# Mutating a nanobody against Vibrio FtsK

The target is the DNA translocase FtsK from Vibrio.

Target sequence: MPNNQESANNEQADSGENDELDSLFGEARAFVIETRRASVAALQRHFKIGYNRADRIMEQLEITGNVSTVGANGGREVLVAPQEAK

Starting nanobody, numbered sequentially like the target: QVQLQESGGGLVQAGGSLRLSCAASGHTFSINLVGWFRQAPGKEREFVGAIVFEKDVTSYADSVKDRFTISRDNAKNTVYLEMNNLKPEDTAVYYCAAGRLSRRKVSSPEAYSYWGQGTQVTVSS

Here is the predicted structure of the unmutated complex.
């Protein structure tokens, strides 16, 4: 049986690395809004970062309402018009 | 614990403007996300907009985009909802909510740990 069950006060800290925006988030947001390219690969190439970091930034763009979830066609839409990025 | 207090609600004519405030106190270092939600009688609570503190990143529901603006005064632990070109459909109790950024969408009430009591906004035609 897995070992767990130690909670001192019923509060659960968010344990993910999503509790702060990535240091590249602002630049990634601007890039995605200006280029309309909402893909992990585009972030990887432009910022020269690994898949896991780019995927996390993309997730942050999604949770903050800048890109859609992955649609049926496998793509994401950019939800912010270019003039709003300023 | 964090306590949230909304203020600034009231009666306003259609086309008018109103600014709501959400003042946070207590363990405010534990929050970096504030959202605004609203609930009209007989309707489900709906997302209005949110701000993430590190870079003041905002997002808005489509129904209020370009009319509502969220901002933050870092020194006062206060978040504002500026509402312009108000419509009767904007009539609702407005709630501020606070939490920490997580993997939950900021439009989801489940992303927020603390809630204010609400302030009534009434837009007459």
């Amino acid at each position: 049986m897995p070992n767990n069950q130690e909670s001192a006060n019923n509060e659960q800290a968010d344990s993910g690395e999503n509790d702060e925006l990535d240091s590249l988030f602002g630049e990634a947001r601007a890039f995605v809004i200006e280029t309309r390219r909402a893909s992990v690969a585009a972030l990887q190439r432009h910022f020269k970062i690994g898949y896991n970091r780019a995927d996390r930034i993309m997730e942050q763009l999604e949770i903050t309402g800048n890109v859609s979830t992955v649609g049926a066609n496998g793509g994401r839409e950019v939800l912010v018009a270019p003039q709003e990025a300023k | 614990q964090v306590q949230l207090q909304e203020s600034g609600g009231g009666l306003v004519q259609a086309g008018g403007s109103l600014r709501l405030s959400c003042a946070a106190s207590g363990h405010t270092f534990s929050i970096n996300l504030v959202g605004w939600f609203r609930q009209a009688p007989g309707k489900e609570r709906e997302f209005v907009g949110a701000i993430v503190f590190e870079k003041d990143v905002t997002s808005y529901a489509d129904s209020v985009k370009d009319r509502f603006t969220i901002s933050r005064d870092n020194a006062k632990n206060t978040v504002y909802l500026e509402m312009n070109n108000l419509k009767p459909e904007d009539t609702a109790v407005y709630y501020c909510a606070a939490g920490r950024l997580s993997r939950r969408k900021v439009s989801s009430p489940e992303a927020y740990s603390y809630w204010g009591q609400g302030t009534q906004v009434t837009v007459s035609s």

All structures and changes in binding described here are computed, and none has been checked by experiment.

## Step 1: K55M

What happens when the nanobody's Lys55, in CDR2, becomes methionine?

Prediction: Binding improves. Lys55 only grazes the target's Asp22, Ser23 and Gly26, whereas methionine lies against Leu21 and Phe25. An uncharged, oily side chain probably suits these hydrophobic neighbours better. K55M is carried forward.

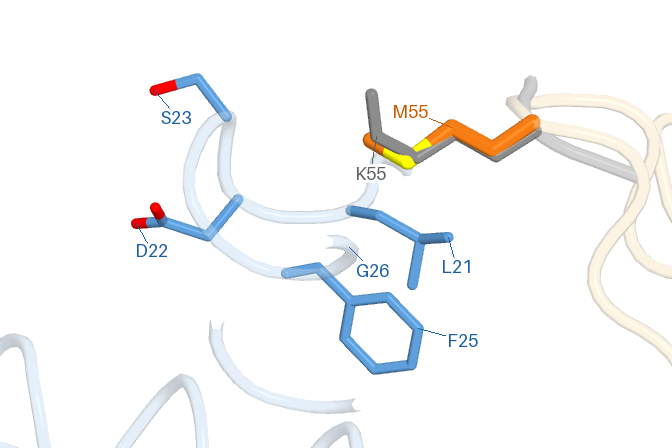
K55M near target Leu21 and Phe25, with the old side chain gray, the new one orange and target residues blue. In every panel, a dashed line is a polar contact in that particular model; the text counts only contacts that most of the models share.

## Step 2: R103L

Can leucine stand in for Arg103 in the nanobody's CDR3?

Prediction: The mutation severely impairs binding. Arginine rests against the target's Asn18 and Glu59 and forms a salt bridge with the latter. Leucine has no charge to offer, and the variant cannot be placed reliably on the target. Arg103 stays.

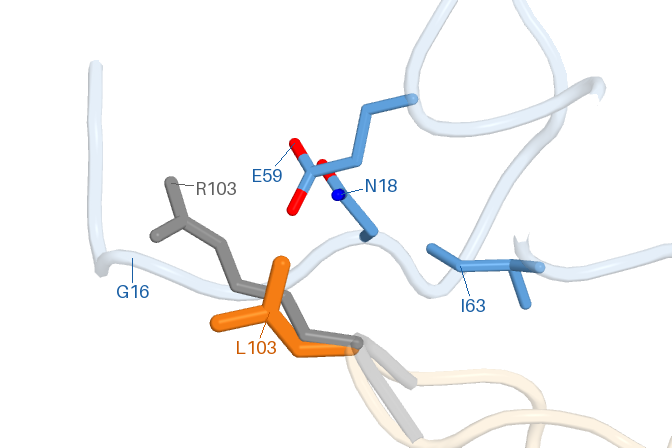
R103L overlaid on the earlier design's pose, near target Asn18 and Glu59.

## Step 3: R103Y

How does tyrosine fare at the same position?

Prediction: Binding is again greatly impaired. No trustworthy model of the complex emerges. Tyrosine can donate a hydrogen bond, but it cannot replace arginine's salt bridge to target Glu59, which may be the problem.

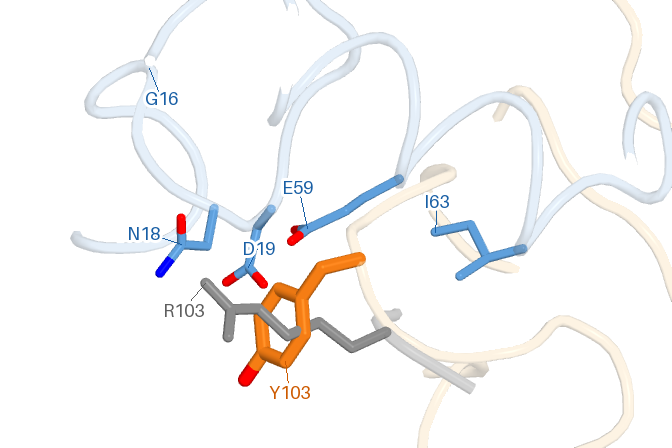
R103Y with target Asn18, Asp19 and Glu59.

## Step 4: L101Y

What does tyrosine do in place of Leu101, also in CDR3?

Prediction: It sharply impairs binding. Leucine sits against the target's Asp19 and Leu21, while the variant's position is too uncertain to assign contacts. A longer, rigid ring with a polar tip may not fit here. Leu101 is retained.

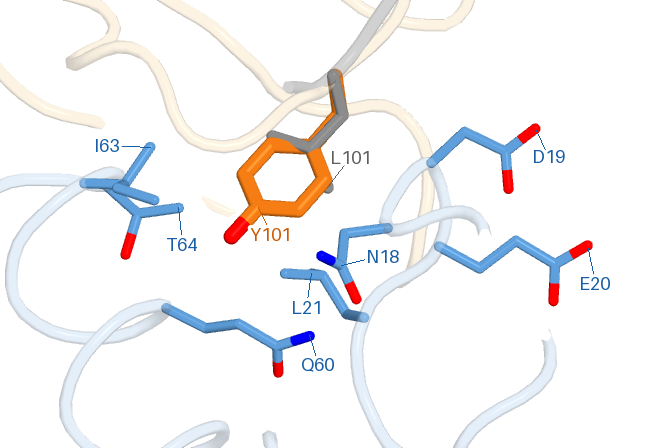
L101Y with target Asp19, Leu21 and Ile63.

## Step 5: V106H

Suppose Val106 in CDR3 becomes histidine: what follows?

Prediction: A large impairment of binding follows. Valine touches the target's Ile63 and Thr64, and its backbone hydrogen-bonds to that of Ile63. Histidine yields no dependable complex, perhaps because a polar ring disturbs this close approach. The mutation is dropped.

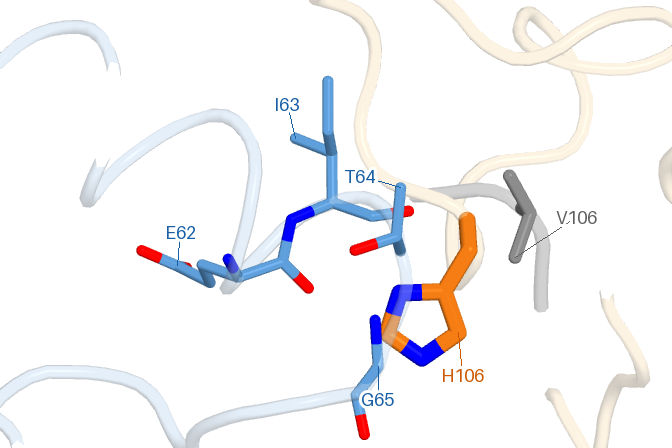
V106H with target Ile63 and Thr64.

## Step 6: V106I and E110K

What if Val106 becomes isoleucine while Glu110, further along CDR3, becomes lysine?

Prediction: Together they improve binding. Ile106 preserves the backbone bond to target Ile63 and the packing on Thr64, though not valine's packing on Ile63. Neither residue at 110 makes a lasting contact, but a positive charge could suit this acidic target from a distance.

Elsewhere, the nanobody's Glu54 gains contact with Glu20, Arg100 forms a salt bridge to it, and Leu101 reaches Ile63. Glu54 and Lys65 lose hydrogen bonds to the backbones of target Leu21 and Leu79, respectively, and Lys105 stops packing on Glu62. Neither mutation can be credited alone. Both join K55M in the best design so far.

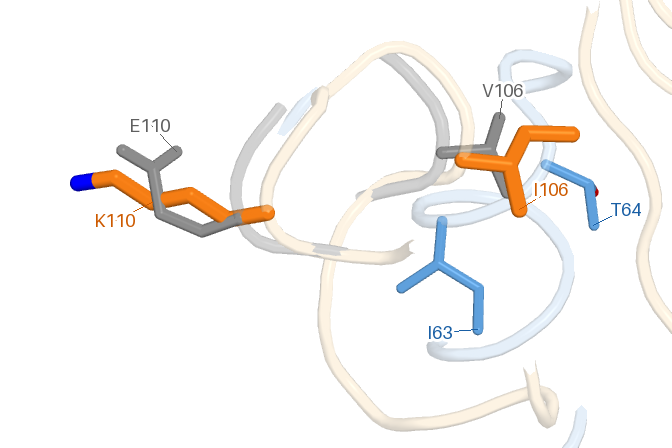
The V106I and E110K variant, with target Ile63 and Thr64.

## Step 7: R103E

What comes of reversing the charge at nanobody position 103?

Prediction: Binding is heavily impaired. The variant finds no reliable placement. Where arginine pairs with target Glu59, glutamate would set one negative charge against another, so repulsion is a plausible contributor. Arg103 remains.

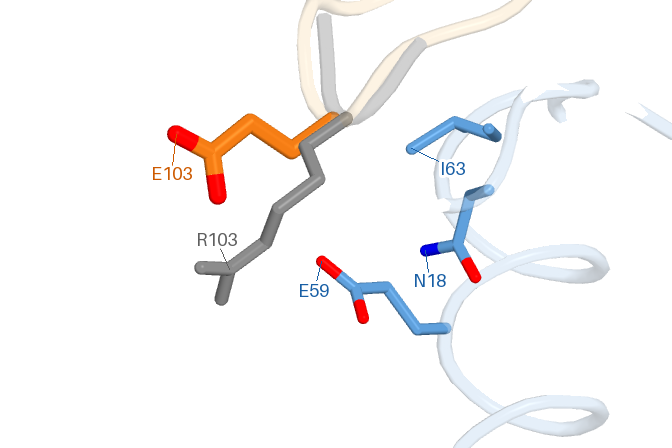
R103E overlaid on the earlier design's pose, near target Asn18 and Glu59.

## Step 8: M55G and I106V

How does the nanobody respond to glycine at 55 and a return to valine at 106?

Prediction: The pair impairs binding. Glycine gives up methionine's contact with target Leu21. Valine keeps the backbone bond and the Thr64 contact, and again packs on Ile63. The missing side chain at 55 may matter, but the two effects cannot be separated. Neither mutation is kept.

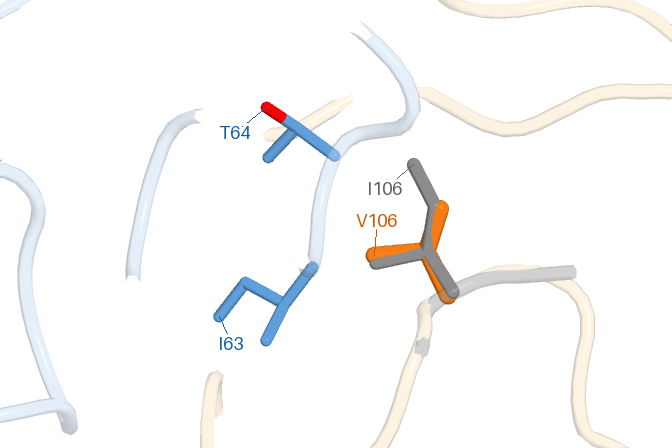
I106V with target Ile63 and Thr64.

## Step 9: E54Q

Does it matter if Glu54 in CDR2 becomes glutamine?

Prediction: Yes, binding improves. Glu54 lies against the target's Glu20 and Leu21, placing two negative charges close together. Glutamine keeps both contacts and hydrogen-bonds to the Leu21 backbone. Relief of repulsion is a likely explanation, even though the nanobody's Arg100 loses its salt bridge to Glu20. E54Q joins the best design so far.

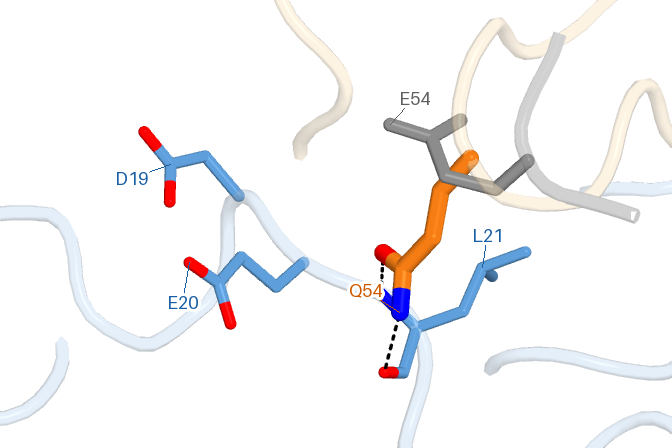
E54Q with target Glu20 and Leu21.

## Step 10: R103I

With Gln54 in place, what does isoleucine do at position 103?

Prediction: It impairs binding by a wide margin. Isoleucine cannot reproduce arginine's salt bridge to target Glu59, and no convincing complex forms. Like the other replacements here, it lacks a positive charge, which suggests that the charge pair helps position the nanobody. Arg103 stays.

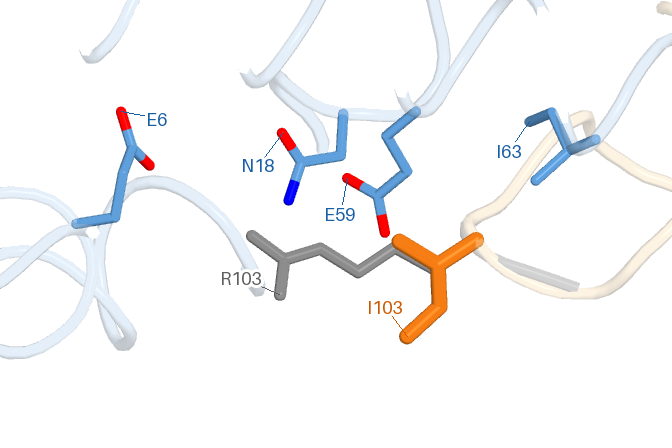
R103I overlaid on the earlier design's pose, near target Asn18 and Glu59.

## Step 11: L101R

What about arginine in place of the nanobody's Leu101?

Prediction: Binding is drastically impaired. Leucine now nestles against the target's Asp19, Glu20, Leu21 and Ile63, whereas the arginine variant cannot be positioned with confidence. Despite the nearby acids, the results with arginine and tyrosine suggest that this site favors a compact hydrophobic residue. Leu101 is kept.

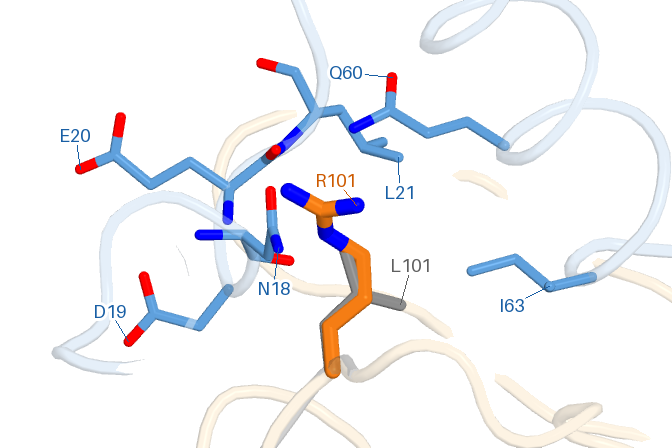
L101R with target Asp19, Glu20, Leu21 and Ile63.

## Step 12: M55L

Are methionine and leucine interchangeable at position 55 of CDR2?

Prediction: Binding is essentially unchanged. Leucine gives up methionine's packing on target Leu21 and just brushes Phe25 and Gly26. The nanobody's Val57 also loses contact with Leu21. Nonpolar character at 55 may therefore count for more than any particular contact. With no clear gain, Met55 stays.

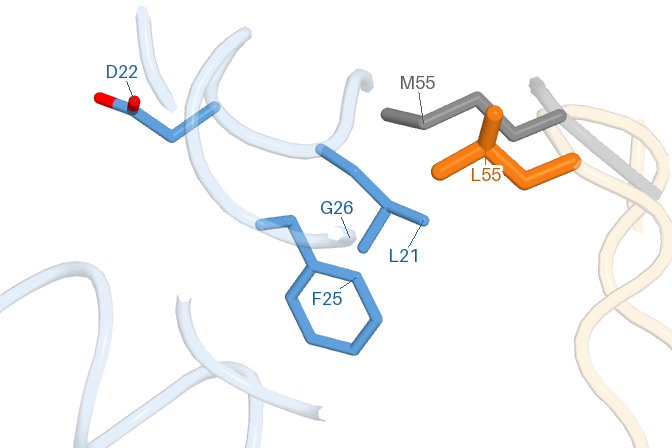
M55L with target Leu21, Phe25 and Gly26.

## Step 13: V52F

What is the effect of enlarging Val52, in CDR2, to phenylalanine?

Prediction: The mutation strongly impairs binding. Both side chains lie against target Leu21, so the contacts do not explain the result. The ring may simply be too bulky. Val52 is retained.

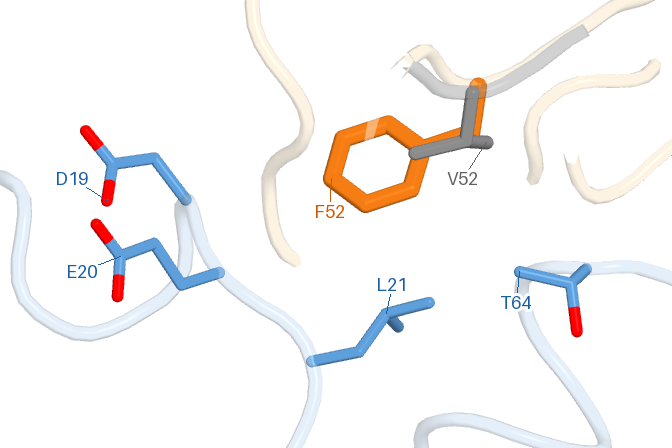
V52F with target Glu20 and Leu21.

## Step 14: N32S and R100K

What happens with serine for Asn32 in CDR1 and lysine for Arg100 in CDR3?

Prediction: Binding stays about the same. Serine loses asparagine's hydrogen bond to the backbone of target Asp19. Lysine trades arginine's salt bridge with Asp19 for packing on Asn18. The nanobody's Met55 also slips off Leu21, and Leu101 off Asp19 and Glu20. These contacts appear negotiable, although the two mutations could offset each other. Neither is adopted.

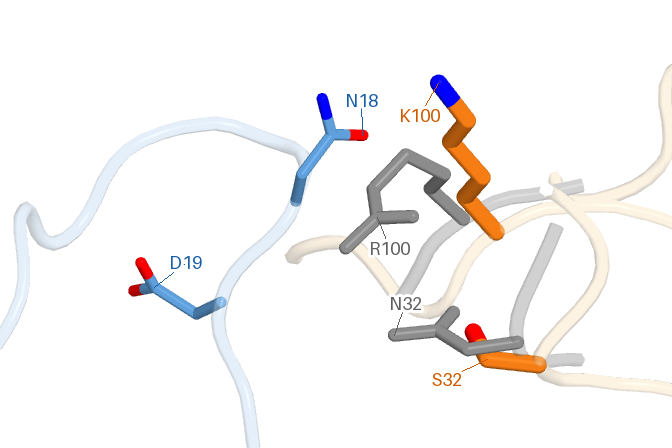
N32S and R100K with target Asn18 and Asp19.

## Step 15: S102I

How does isoleucine compare with Ser102 in CDR3?

Prediction: Isoleucine impairs binding. Serine makes only glancing contact with the target's Asn18 and Ile63, and isoleucine merely grazes Ile63. Such small differences leave the result unexplained, though a bulkier residue might alter the loop's shape. Ser102 stays.

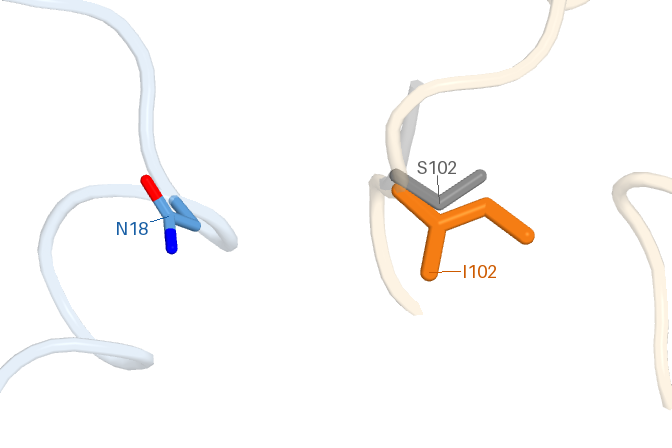
S102I with target Asn18.

## Step 16: S102H and K105W

What if CDR3 takes histidine at 102 and tryptophan at 105?

Prediction: This combination impairs binding. Ser102 and Lys105 scarcely meet the target. His102, by contrast, hydrogen-bonds to its Asp19, while Trp105 hydrogen-bonds to Glu62 and lies against Glu62, Ile63 and Thr69. However, the nanobody's Leu101 loses contact with Asp19 and Glu20, and a positive charge disappears near an acidic surface. These costs may outweigh the new contacts, with neither mutation's share known. Both are dropped.

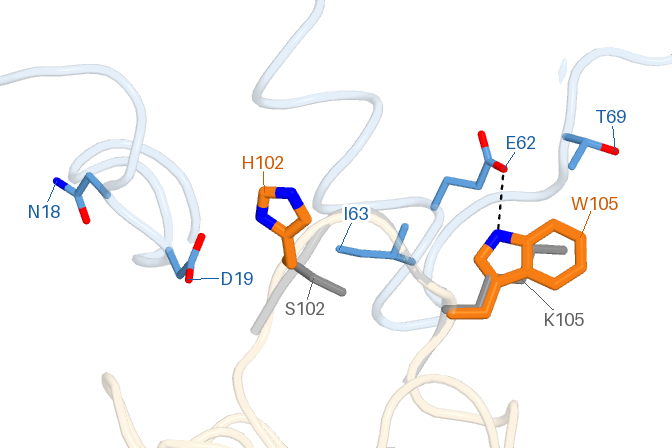
S102H and K105W with target Asp19, Glu62, Ile63 and Thr69.

## Step 17: V57E

How does glutamate fare in place of Val57 in CDR2?

Prediction: Binding is seriously impaired. Glutamate keeps valine's contacts with target Leu21 and Phe25 and adds a salt bridge to Arg29. Shielding a charge from water against hydrophobic residues probably costs more than that bridge returns. Val57 remains.

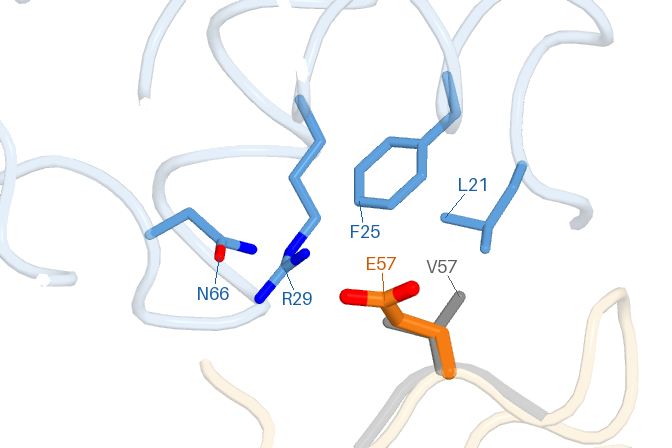
V57E with target Leu21, Phe25 and Arg29.

## Step 18: S59G and I106V

What results from glycine at Ser59 in CDR2, together with valine at 106?

Prediction: The result is a major impairment of binding. Serine hydrogen-bonds to the backbone of target Thr64, a residue glycine hardly reaches. Val106 retains isoleucine's backbone bond to Ile63 and its packing on Thr64. The lost serine bond is thus a reasonable suspect, but S59G is never tested alone. Neither mutation is kept.

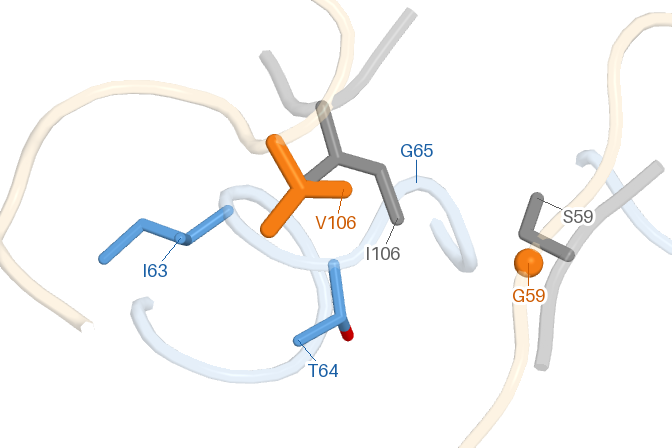
S59G and I106V with target Ile63 and Thr64.

## The resulting design

The best design overall carries E54Q, K55M, V106I and E110K. It is predicted to bind far better than the starting nanobody, with moderate confidence in the modelled interface.

Final sequence: QVQLQESGGGLVQAGGSLRLSCAASGHTFSINLVGWFRQAPGKEREFVGAIVFQMDVTSYADSVKDRFTISRDNAKNTVYLEMNNLKPEDTAVYYCAAGRLSRRKISSPKAYSYWGQGTQVTVSS

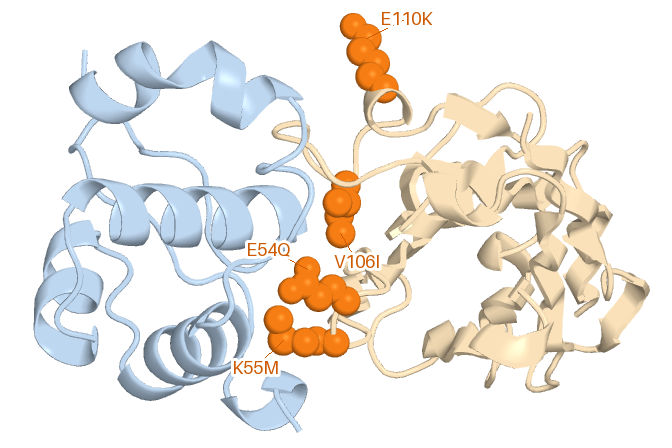
The final complex, with the target pale blue, the nanobody pale orange and side chains that differ from the start as orange spheres.

## What this target wants from a binder

The predictions favor modestly sized nonpolar side chains around the target's Leu21, Phe25, Ile63 and Thr64. The nanobody supplies them through Val52, Val57, Leu101, methionine or leucine at 55, and isoleucine or valine at 106, whose backbone bonds to Ile63.

Among polar residues, they favor Arg103 opposite target Glu59, neutral Gln54 beside Glu20 and, less certainly, Ser59 bonded to the Thr64 backbone. The nanobody's Asn32 and Arg100 hold target Asp19 but seem more replaceable. Framework Lys65 pairs with target Glu84, a contact no mutation probes directly.

The predictions argue against removing the positive charge at nanobody position 103, placing rings at 52, 101 or 106, introducing charge at 57 or 101, and adding bulk at 102. An extra salt bridge or hydrogen bond does not by itself improve predicted binding, since the whole side chain has to suit its surroundings.